# Mutating a nanobody against an ArsR-type helix-turn-helix protein

The starting design is a 124-residue nanobody (VHH) modelled against an HTH ArsR-type domain-containing protein. All structures here are predicted, and every verdict on binding is computed from them rather than measured.

Target: MDQVEIFKALSNKTRLQILNWLKDPDLNFPEQKQHANFDHGVCVGQIQVKAGLTQSTVSEYLSTLQRAGLVKSTRVGQWTYYQRNEEAFDALSKIIQTDI

Starting nanobody: QVQLQESGGGLVQAGGSLRLSCAASGRTDDIKNIGWFRQAPGKEREFVATVDWSDGSTVYADFVKGRFTLSRDNAKNMVYLQMNSLKPEDTAVYYCGAGVLPLLSSREELYYYWGQGTQVTVSS

Co-folded model of the target and the binder:
């Protein structure tokens, strides 16, 4: 994947909103039933509800962000959790500063 | 969260070959690429080669093309650097690094996880 494809992953209003919510999960999401804290991120179901998306659309959006390295997933039992990948955003800021 | 360990370094005569290995463990699903860098005494860390974790595409530094081959075994979370026709100027500590963006880059600052390095010494 080249850097254009990373920026294409960011070029969607709802995907940007998901990333913004994941900056502070305690502020944006209610307590999770399976994991009371957000140490592994936010479960897909909570993201789906807050975004108002179908399951297929939220899954595609999260997959798009994950392929670009912008989110990480953690699977615990049957549940999948997503968190913002801060290392990827650090690397991306360096690219923006020097290559663009 | 990602740990890398190099192996396979050693002493070899000019014209010889070595195969370096980079073993990845931990949150290996977060890895998007694995690159090799080297550092000779008194010099800055220098890009050697990198491979995309998902599609296997590779980029080599100009000075190593044709002599080194980078390959991966994702089932074993391993990357291999086959180094042939070694020269004394290839003497260095070789490090593997893992990147978190799906972008093949020669810039060491885009690699977030590093191994401890393995010494390669090529005698004349």
């Amino acid at each position: 994947m080249d850097q254009v494809e990373i920026f294409k992953a960011l070029s969607n209003k709802t995907r940007l909103q998901i990333l913004n919510w994941l900056k502070d999960p305690d502020l944006n999401f209610p307590e999770q039933k399976q994991h009371a804290n957000f140490d592994h991120g936010v479960c897909v179901g909570q993201i789906q509800v807050k975004a108002g998306l179908t399951q297929s659309t939220v899954s595609e959006y999260l997959s798009t962000l994950q392929r670009a390295g912008l989110v990480k997933s953690t699977r615990v039992g049957q549940w999948t959790y997503y968190q913002r990948n801060e290392e990827a955003f650090d690397a991306l800021s360096k690219i923006i500063q020097t290559d663009i | 969260q990602v740990q890398l360990q190099e192996s396979g370094g050693g002493l070899v005569q000019a014209g010889g070959s070595l195969r370096l290995s980079c073993a990845a463990s931990g949150r290996t699903d977060d890895i998007k690429n694995i690159g090799w860098f080297r550092q000779a005494p008194g010099k800055e860390r220098e890009f050697v080669a990198t491979v995309d974790w998902s599609d296997g595409s590779t980029v080599y530094a100009d000075f190593v093309k044709g002599r080194f081959t980078l390959s991966r075994d994702n089932a074993k979370n391993m990357v291999y650097l086959q180094m042939n026709s070694l020269k004394p100027e290839d003497t260095a500590v070789y490090y593997c690094g893992a990147g978190v963006l799906p972008l093949l880059s020669s810039r060491e600052e885009l690699y977030y996880y590093w191994g401890q390095g393995t010494q390669v010494t090529v005698s004349s």

Numbering runs sequentially along each chain, not by an antibody scheme. The nanobody lays CDR3 across the target's N-terminal end and its C-terminal helix, which runs through E87 to D99. CDR1 reaches a strand off to the side, at target K72 to T74. All mutations are in the nanobody, and each variant is built on the baseline, meaning the best design so far.

## 1. R27T/P102V

R27 in CDR1 hydrogen bonds to target T74 and the S73 backbone, close to the like-charged K72. P102 in CDR3 rests against target M1, I6 and A68.

Scored against the baseline, this variant is predicted to bind far worse. It has no reliable docked structure. Threonine may be too short to reach the strand, and losing proline may loosen CDR3, but the two effects can't be separated.

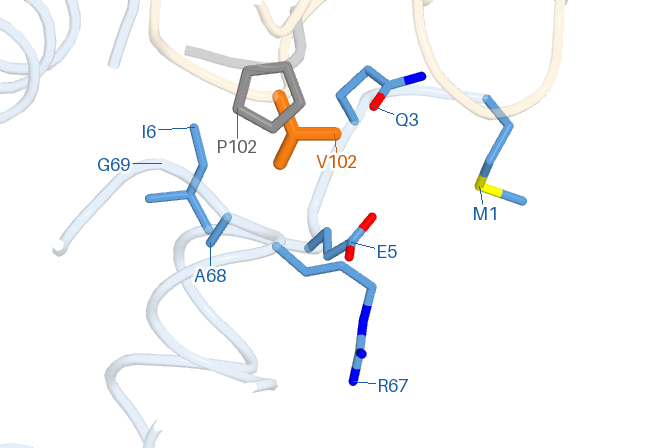
P102V near target M1, I6 and A68, with the old side chain gray, the new one orange and target residues blue. Here and below, any dashes link polar atoms that lie close in one sampled model; the text follows the consensus of the predictions, so the two can differ.

## 2. Y112R

Y112 in CDR3 lies against target E87, near the start of the C-terminal helix.

Taken alone, Y112R is expected to bind much less tightly than the baseline, and its placement is uncertain. Arginine looks a natural partner for glutamate, but a flexible, charged chain is probably a poor substitute for a flat ring here.

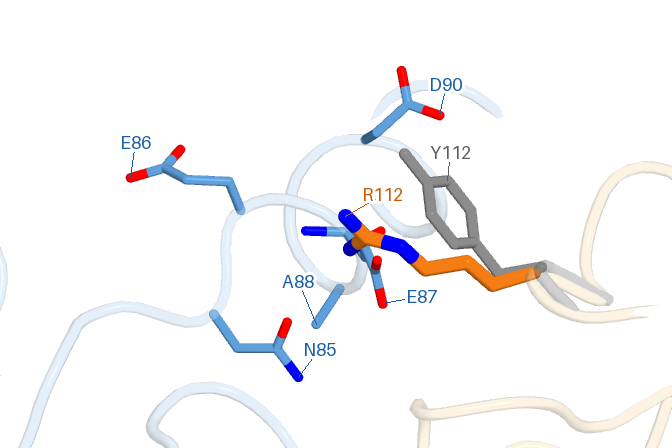
Y112R laid onto the earlier design's pose, near target N85, E87 and D90.

## 3. Y113F

The next CDR3 residue, Y113, also leans on target E87 and hydrogen bonds to it.

Putting Y113F into the baseline improves its predicted grip, so it is carried forward. F113 only grazes E87, while the nanobody's L110 gains contact with target K94. The hydroxyl appears dispensable, and removing it may let the loop settle better along the helix.

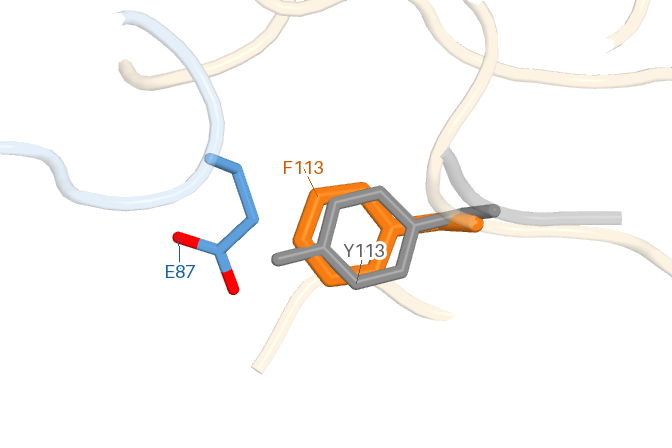
Y113F beside target E87.

## 4. L103R

L103 in CDR3 touches target D2, Q3 and I6.

This mutation is computed to reduce affinity sharply, and no dependable binding mode emerges. Despite the acidic D2 nearby, a long, charged side chain may fit badly in a spot partly lined by isoleucine.

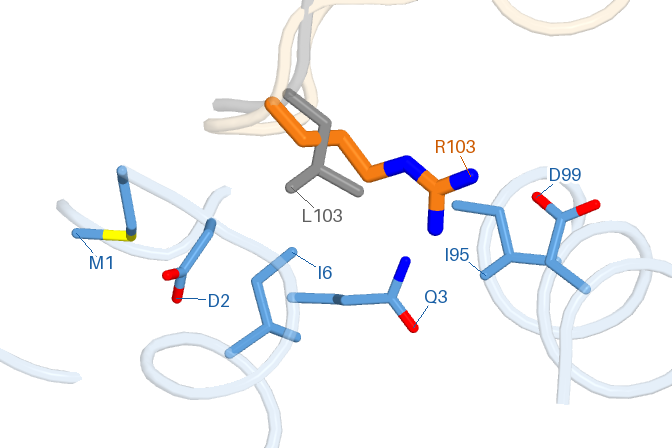
L103R laid onto the earlier design's pose, near target D2, Q3, I6 and D99.

## 5. L101Y

L101 in CDR3 sits among target I6, A88, A91 and L92, a nonpolar patch where the two terminal helices meet.

Versus the baseline, L101Y is predicted to be much the weaker binder. The model can't settle on a complex. Tyrosine is probably too bulky for the space, and its hydroxyl would find little to bond with among these side chains.

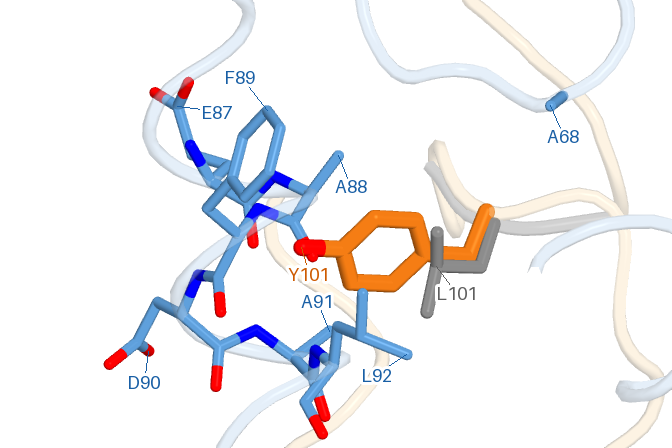
L101Y laid onto the earlier design's pose, near target A88, A91 and L92.

## 6. D55E/F113L

D55 in CDR2 only brushes target M1, and F113 has similarly light contact with target E87.

The pair leaves the nanobody a far weaker binder in the prediction. E55 still skims M1, L113 makes no consistent contact, and nanobody L110 loses its contact with target K94. The ring at 113 may support the loop, but these small changes don't fully explain the drop, and D55E could share the blame.

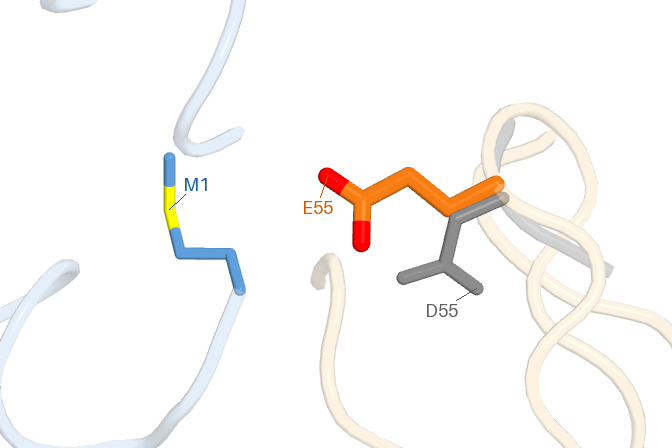
D55E beside target M1.

## 7. R107S/Y112A

R107 in CDR3 forms a salt bridge with target D99. In the current baseline, Y112 lies along target E87, D90 and A91, and hydrogen bonds to D90, K94 and the A91 backbone.

The computed binding of this variant is far worse than the baseline's, with no trustworthy pose. Both replacements are much shorter, so the nanobody presumably loses holds at both ends of the helix. Their separate costs are unknown.

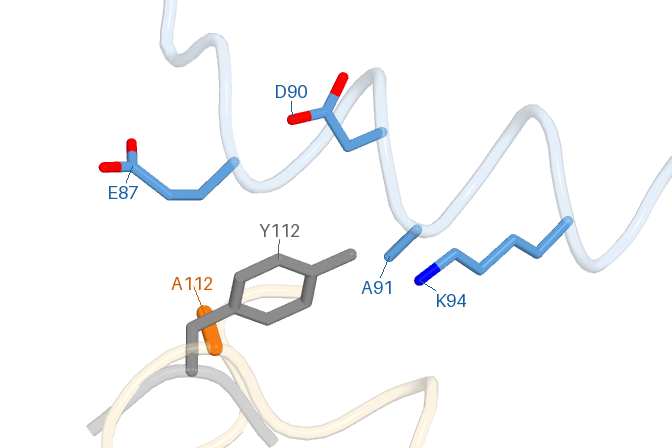
Y112A with target E87, D90, A91 and K94.

## 8. Y112L

This mutation swaps the same tyrosine, with its ring contacts and its hydrogen bonds to target D90, A91 and K94, for an aliphatic residue.

On its own, Y112L is expected to bind much less tightly. Again the docking is unreliable. Leucine has neither a flat face nor a polar tip, which suggests that hydrophobic bulk is not enough at this position.

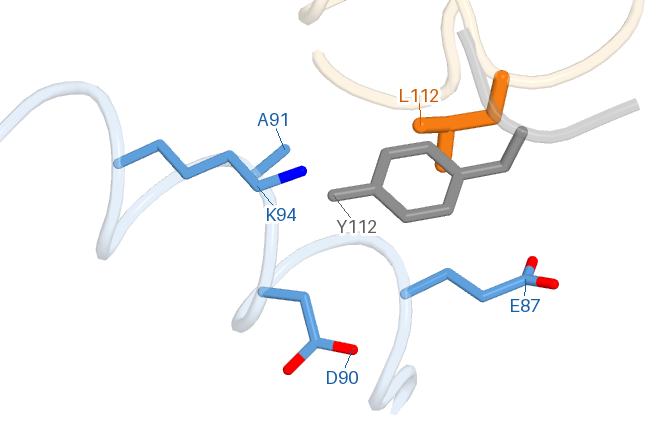
Y112L with target E87, D90, A91 and K94.

## 9. Y112H

Here a smaller, polar ring replaces the tyrosine that spans target E87 to K94.

Adding Y112H loosens the modelled grip, though less drastically than arginine or leucine does. H112 touches target E87 and A91 and hydrogen bonds to the E87 backbone, and nanobody F113 moves against E87. The bonds to target D90, A91 and K94 are gone. A ring seems to preserve the seating, while tyrosine's length is probably needed to reach those partners.

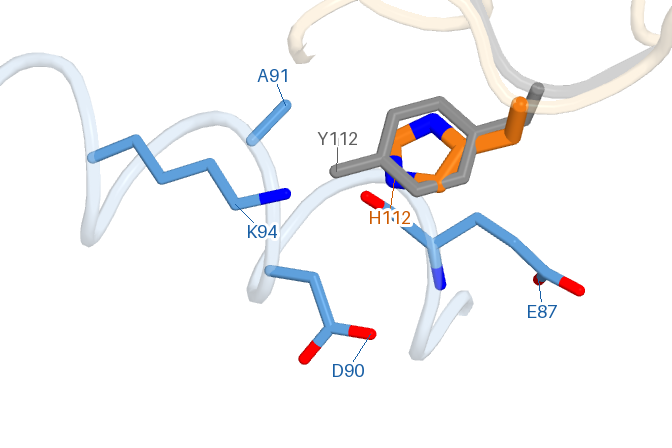
Y112H with target E87, D90, A91 and K94.

## 10. R27Y/P102A

R27 bonds to target T74 and the S73 backbone, and P102 meets target M1, I6 and A68.

This combination is predicted to lower affinity greatly. Y27 finds no lasting contact. A102 keeps M1 and A68 and adds a backbone-to-backbone hydrogen bond with A68, but loses I6. Elsewhere, nanobody K32 gains target G69 and nanobody D52 bonds to the target M1 backbone, while L101 slips off target A88. The losses at the strand and the nonpolar patch plausibly outweigh the gains, though neither mutation is isolated.

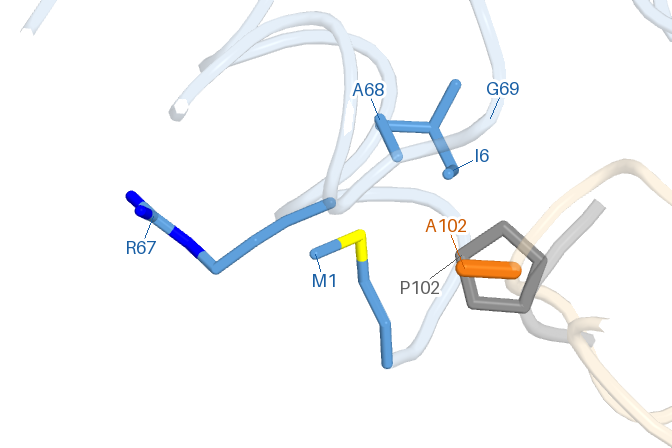
P102A near target M1, I6 and A68.

## 11. R27Q

This time R27, with its hydrogen bonds to target S73 and T74, changes alone.

Against the baseline, R27Q is probably the weaker binder by this calculation. Q27 keeps the bond to T74 but loses the one to the S73 backbone. Arginine's reach and its several hydrogen bond donors seem worth more than any relief from removing a positive charge near target K72.

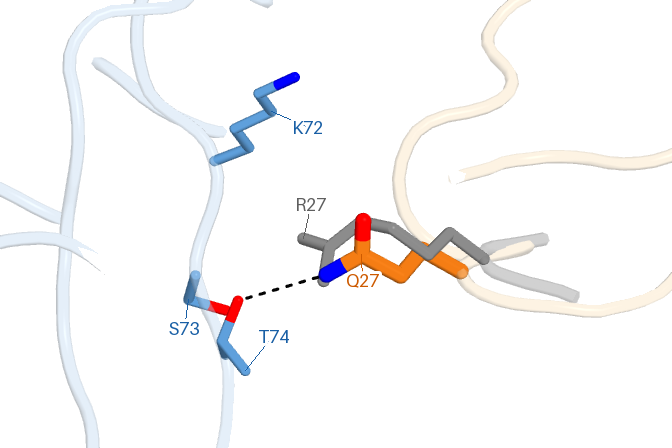
R27Q with target K72, S73 and T74.

## 12. R27M/Y112R

These mutations replace R27, bonded to the target strand at S73 and T74, and Y112, bonded to the helix at D90, A91 and K94.

Together they leave a much weaker predicted binder, with no convincing complex. Methionine's side chain cannot donate the strand hydrogen bonds. However, Y112R already fared badly by itself on the starting design, so this says little about R27M.

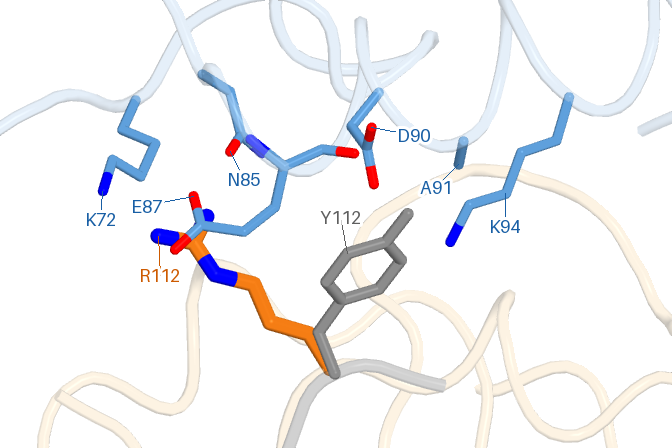
Y112R laid onto the earlier design's pose, near target E87, D90, A91 and K94.

## 13. L101F

Phenylalanine replaces the leucine nestled among target I6, A88, A91 and L92.

The modelled binding comes out far worse than the baseline's, and the nanobody can't be placed with confidence. Since phenylalanine fares as poorly as tyrosine, the hydroxyl is unlikely to be the main problem. The pocket probably has no room for a rigid aromatic ring.

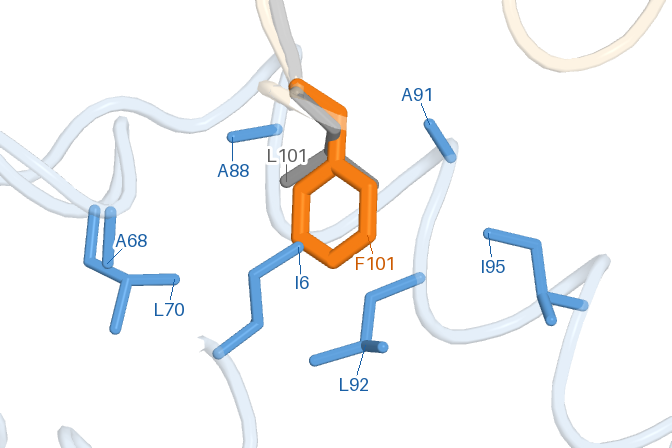
L101F laid onto the earlier design's pose, near target I6, A88, A91 and L92.

## 14. D52R

D52 in CDR2 makes only glancing contact with target M1.

Taken alone, D52R is expected to bind more tightly, and it joins Y113F in the baseline. R52 forms a salt bridge with target D2. Nanobody K32 trades its hydrogen bond to the target Q66 backbone for contact with R67 and G69, and P102 lets go of target M1. The likely gain comes from replacing a short acid with a long base that can reach the acidic D2.

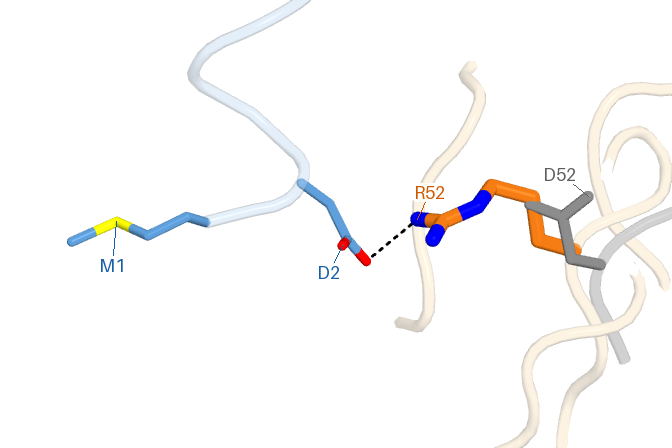
D52R with target M1 and D2.

## 15. L103V/L104K

In this baseline, L103 touches target D2, Q3, I6 and I95. Its CDR3 neighbor L104 hydrogen bonds to target D2 through its backbone.

Introducing both mutations strengthens the predicted grip, and both are carried forward. V103 touches only D2. K104 keeps the backbone bond and adds a salt bridge to D2, while nanobody R107 gains a hydrogen bond to the target K94 backbone. The new charge pair is an appealing explanation, but neither mutation is tested alone, so valine could be helping or merely tolerated.

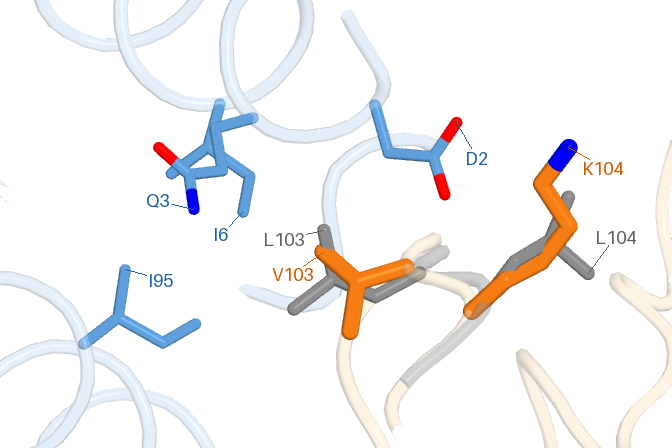
L103V/L104K with target D2, Q3, I6 and I95.

## 16. V103E/E109A

V103 rests on target D2, and E109 in CDR3 makes a backbone hydrogen bond to target K94.

The calculation classes this pair as strongly affinity-reducing. E103 touches target D2 and Q3 and hydrogen bonds to Q3, but sits close to the like-charged D99. A109 touches K94 without the hydrogen bond. Nanobody R107 also loses its bond to the target K94 backbone, and K32 loses target G69. Repulsion and a looser hold on the helix may both contribute.

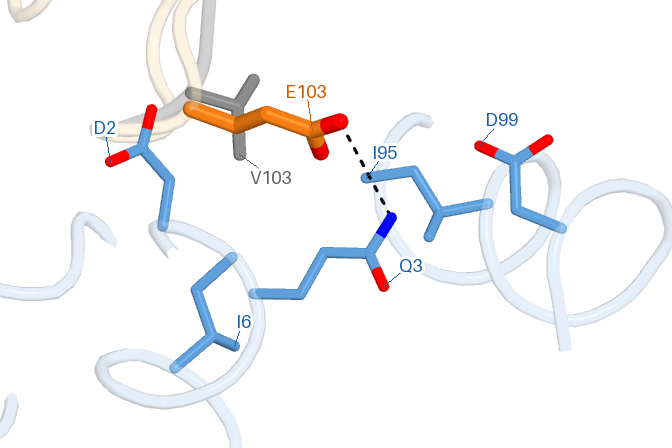
V103E near target D2, Q3, I6 and D99.

## 17. P102F

P102 now lies against target I6 and A68.

Versus the baseline, P102F is predicted to be the weaker binder. F102 touches target E5 and A68 and forms a backbone-to-backbone hydrogen bond with A68. It loses I6, and nanobody R107 loses its bond to the target K94 backbone. As with alanine, the new backbone bond accompanies a loss of I6 contact, so proline's compact, rigid shape probably suits this spot better.

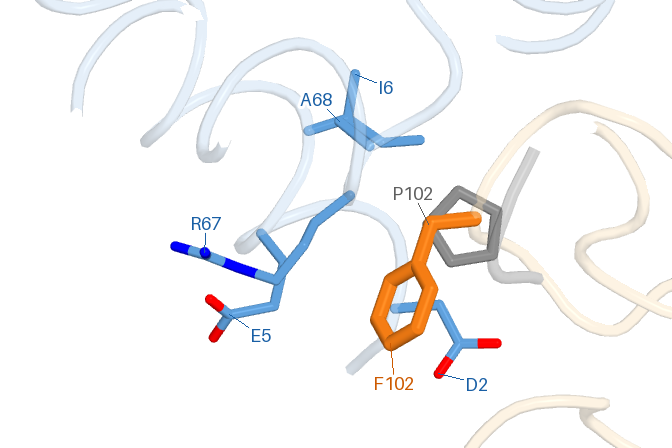
P102F with target E5, I6 and A68.

## What this target wants from a binder

The best design is variant 15, carrying D52R/L103V/L104K/Y113F. It is predicted to bind far better than the start, and its interface is modelled with confidence.

Final nanobody: QVQLQESGGGLVQAGGSLRLSCAASGRTDDIKNIGWFRQAPGKEREFVATVRWSDGSTVYADFVKGRFTLSRDNAKNMVYLQMNSLKPEDTAVYYCGAGVLPVKSSREELYYFWGQGTQVTVSS

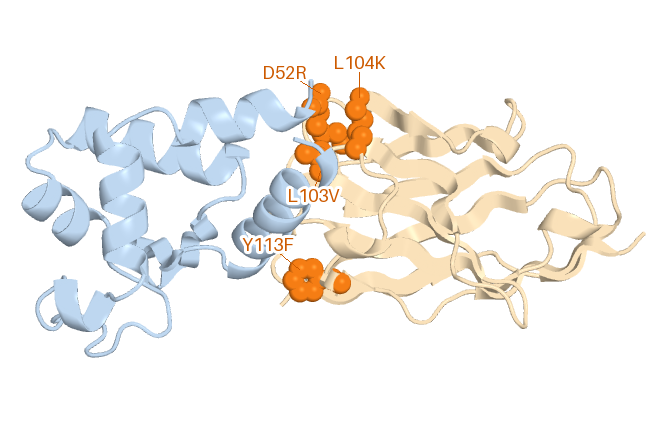
The whole final complex, with the target pale blue, the nanobody pale orange and side chains that differ from the start as orange spheres.

The predictions favor a closely fitted CDR3 with aliphatic residues at its center. Leucine at 101 suits the target's I6/A88/A91/L92 pocket, and proline at 102 suits I6 and A68. Along the C-terminal helix, tyrosine at 112 offers both a flat face and the reach to bond with target D90, A91 and K94. Nanobody V100, R107, E109 and L110 complete that contact, although none is tested individually. At 113, phenylalanine is preferred to tyrosine.

Around that center, the models favor long, basic side chains in specific places. Arginine at 52 pairs with target D2, as does lysine at 104, whose benefit is seen only together with valine at 103. Arginine at 107 pairs with target D99, and arginine at 27 hydrogen bonds to the strand.

The changes to avoid, by these predictions, are aromatic rings at 101, replacing Y112, P102 or R27, and probably a charge of either sign at 103. An acidic neighbor on the target does not by itself justify an arginine: it improves computed binding at the lightly engaged position 52, but greatly weakens it at 103 and 112, where it displaces a side chain already resting on the target.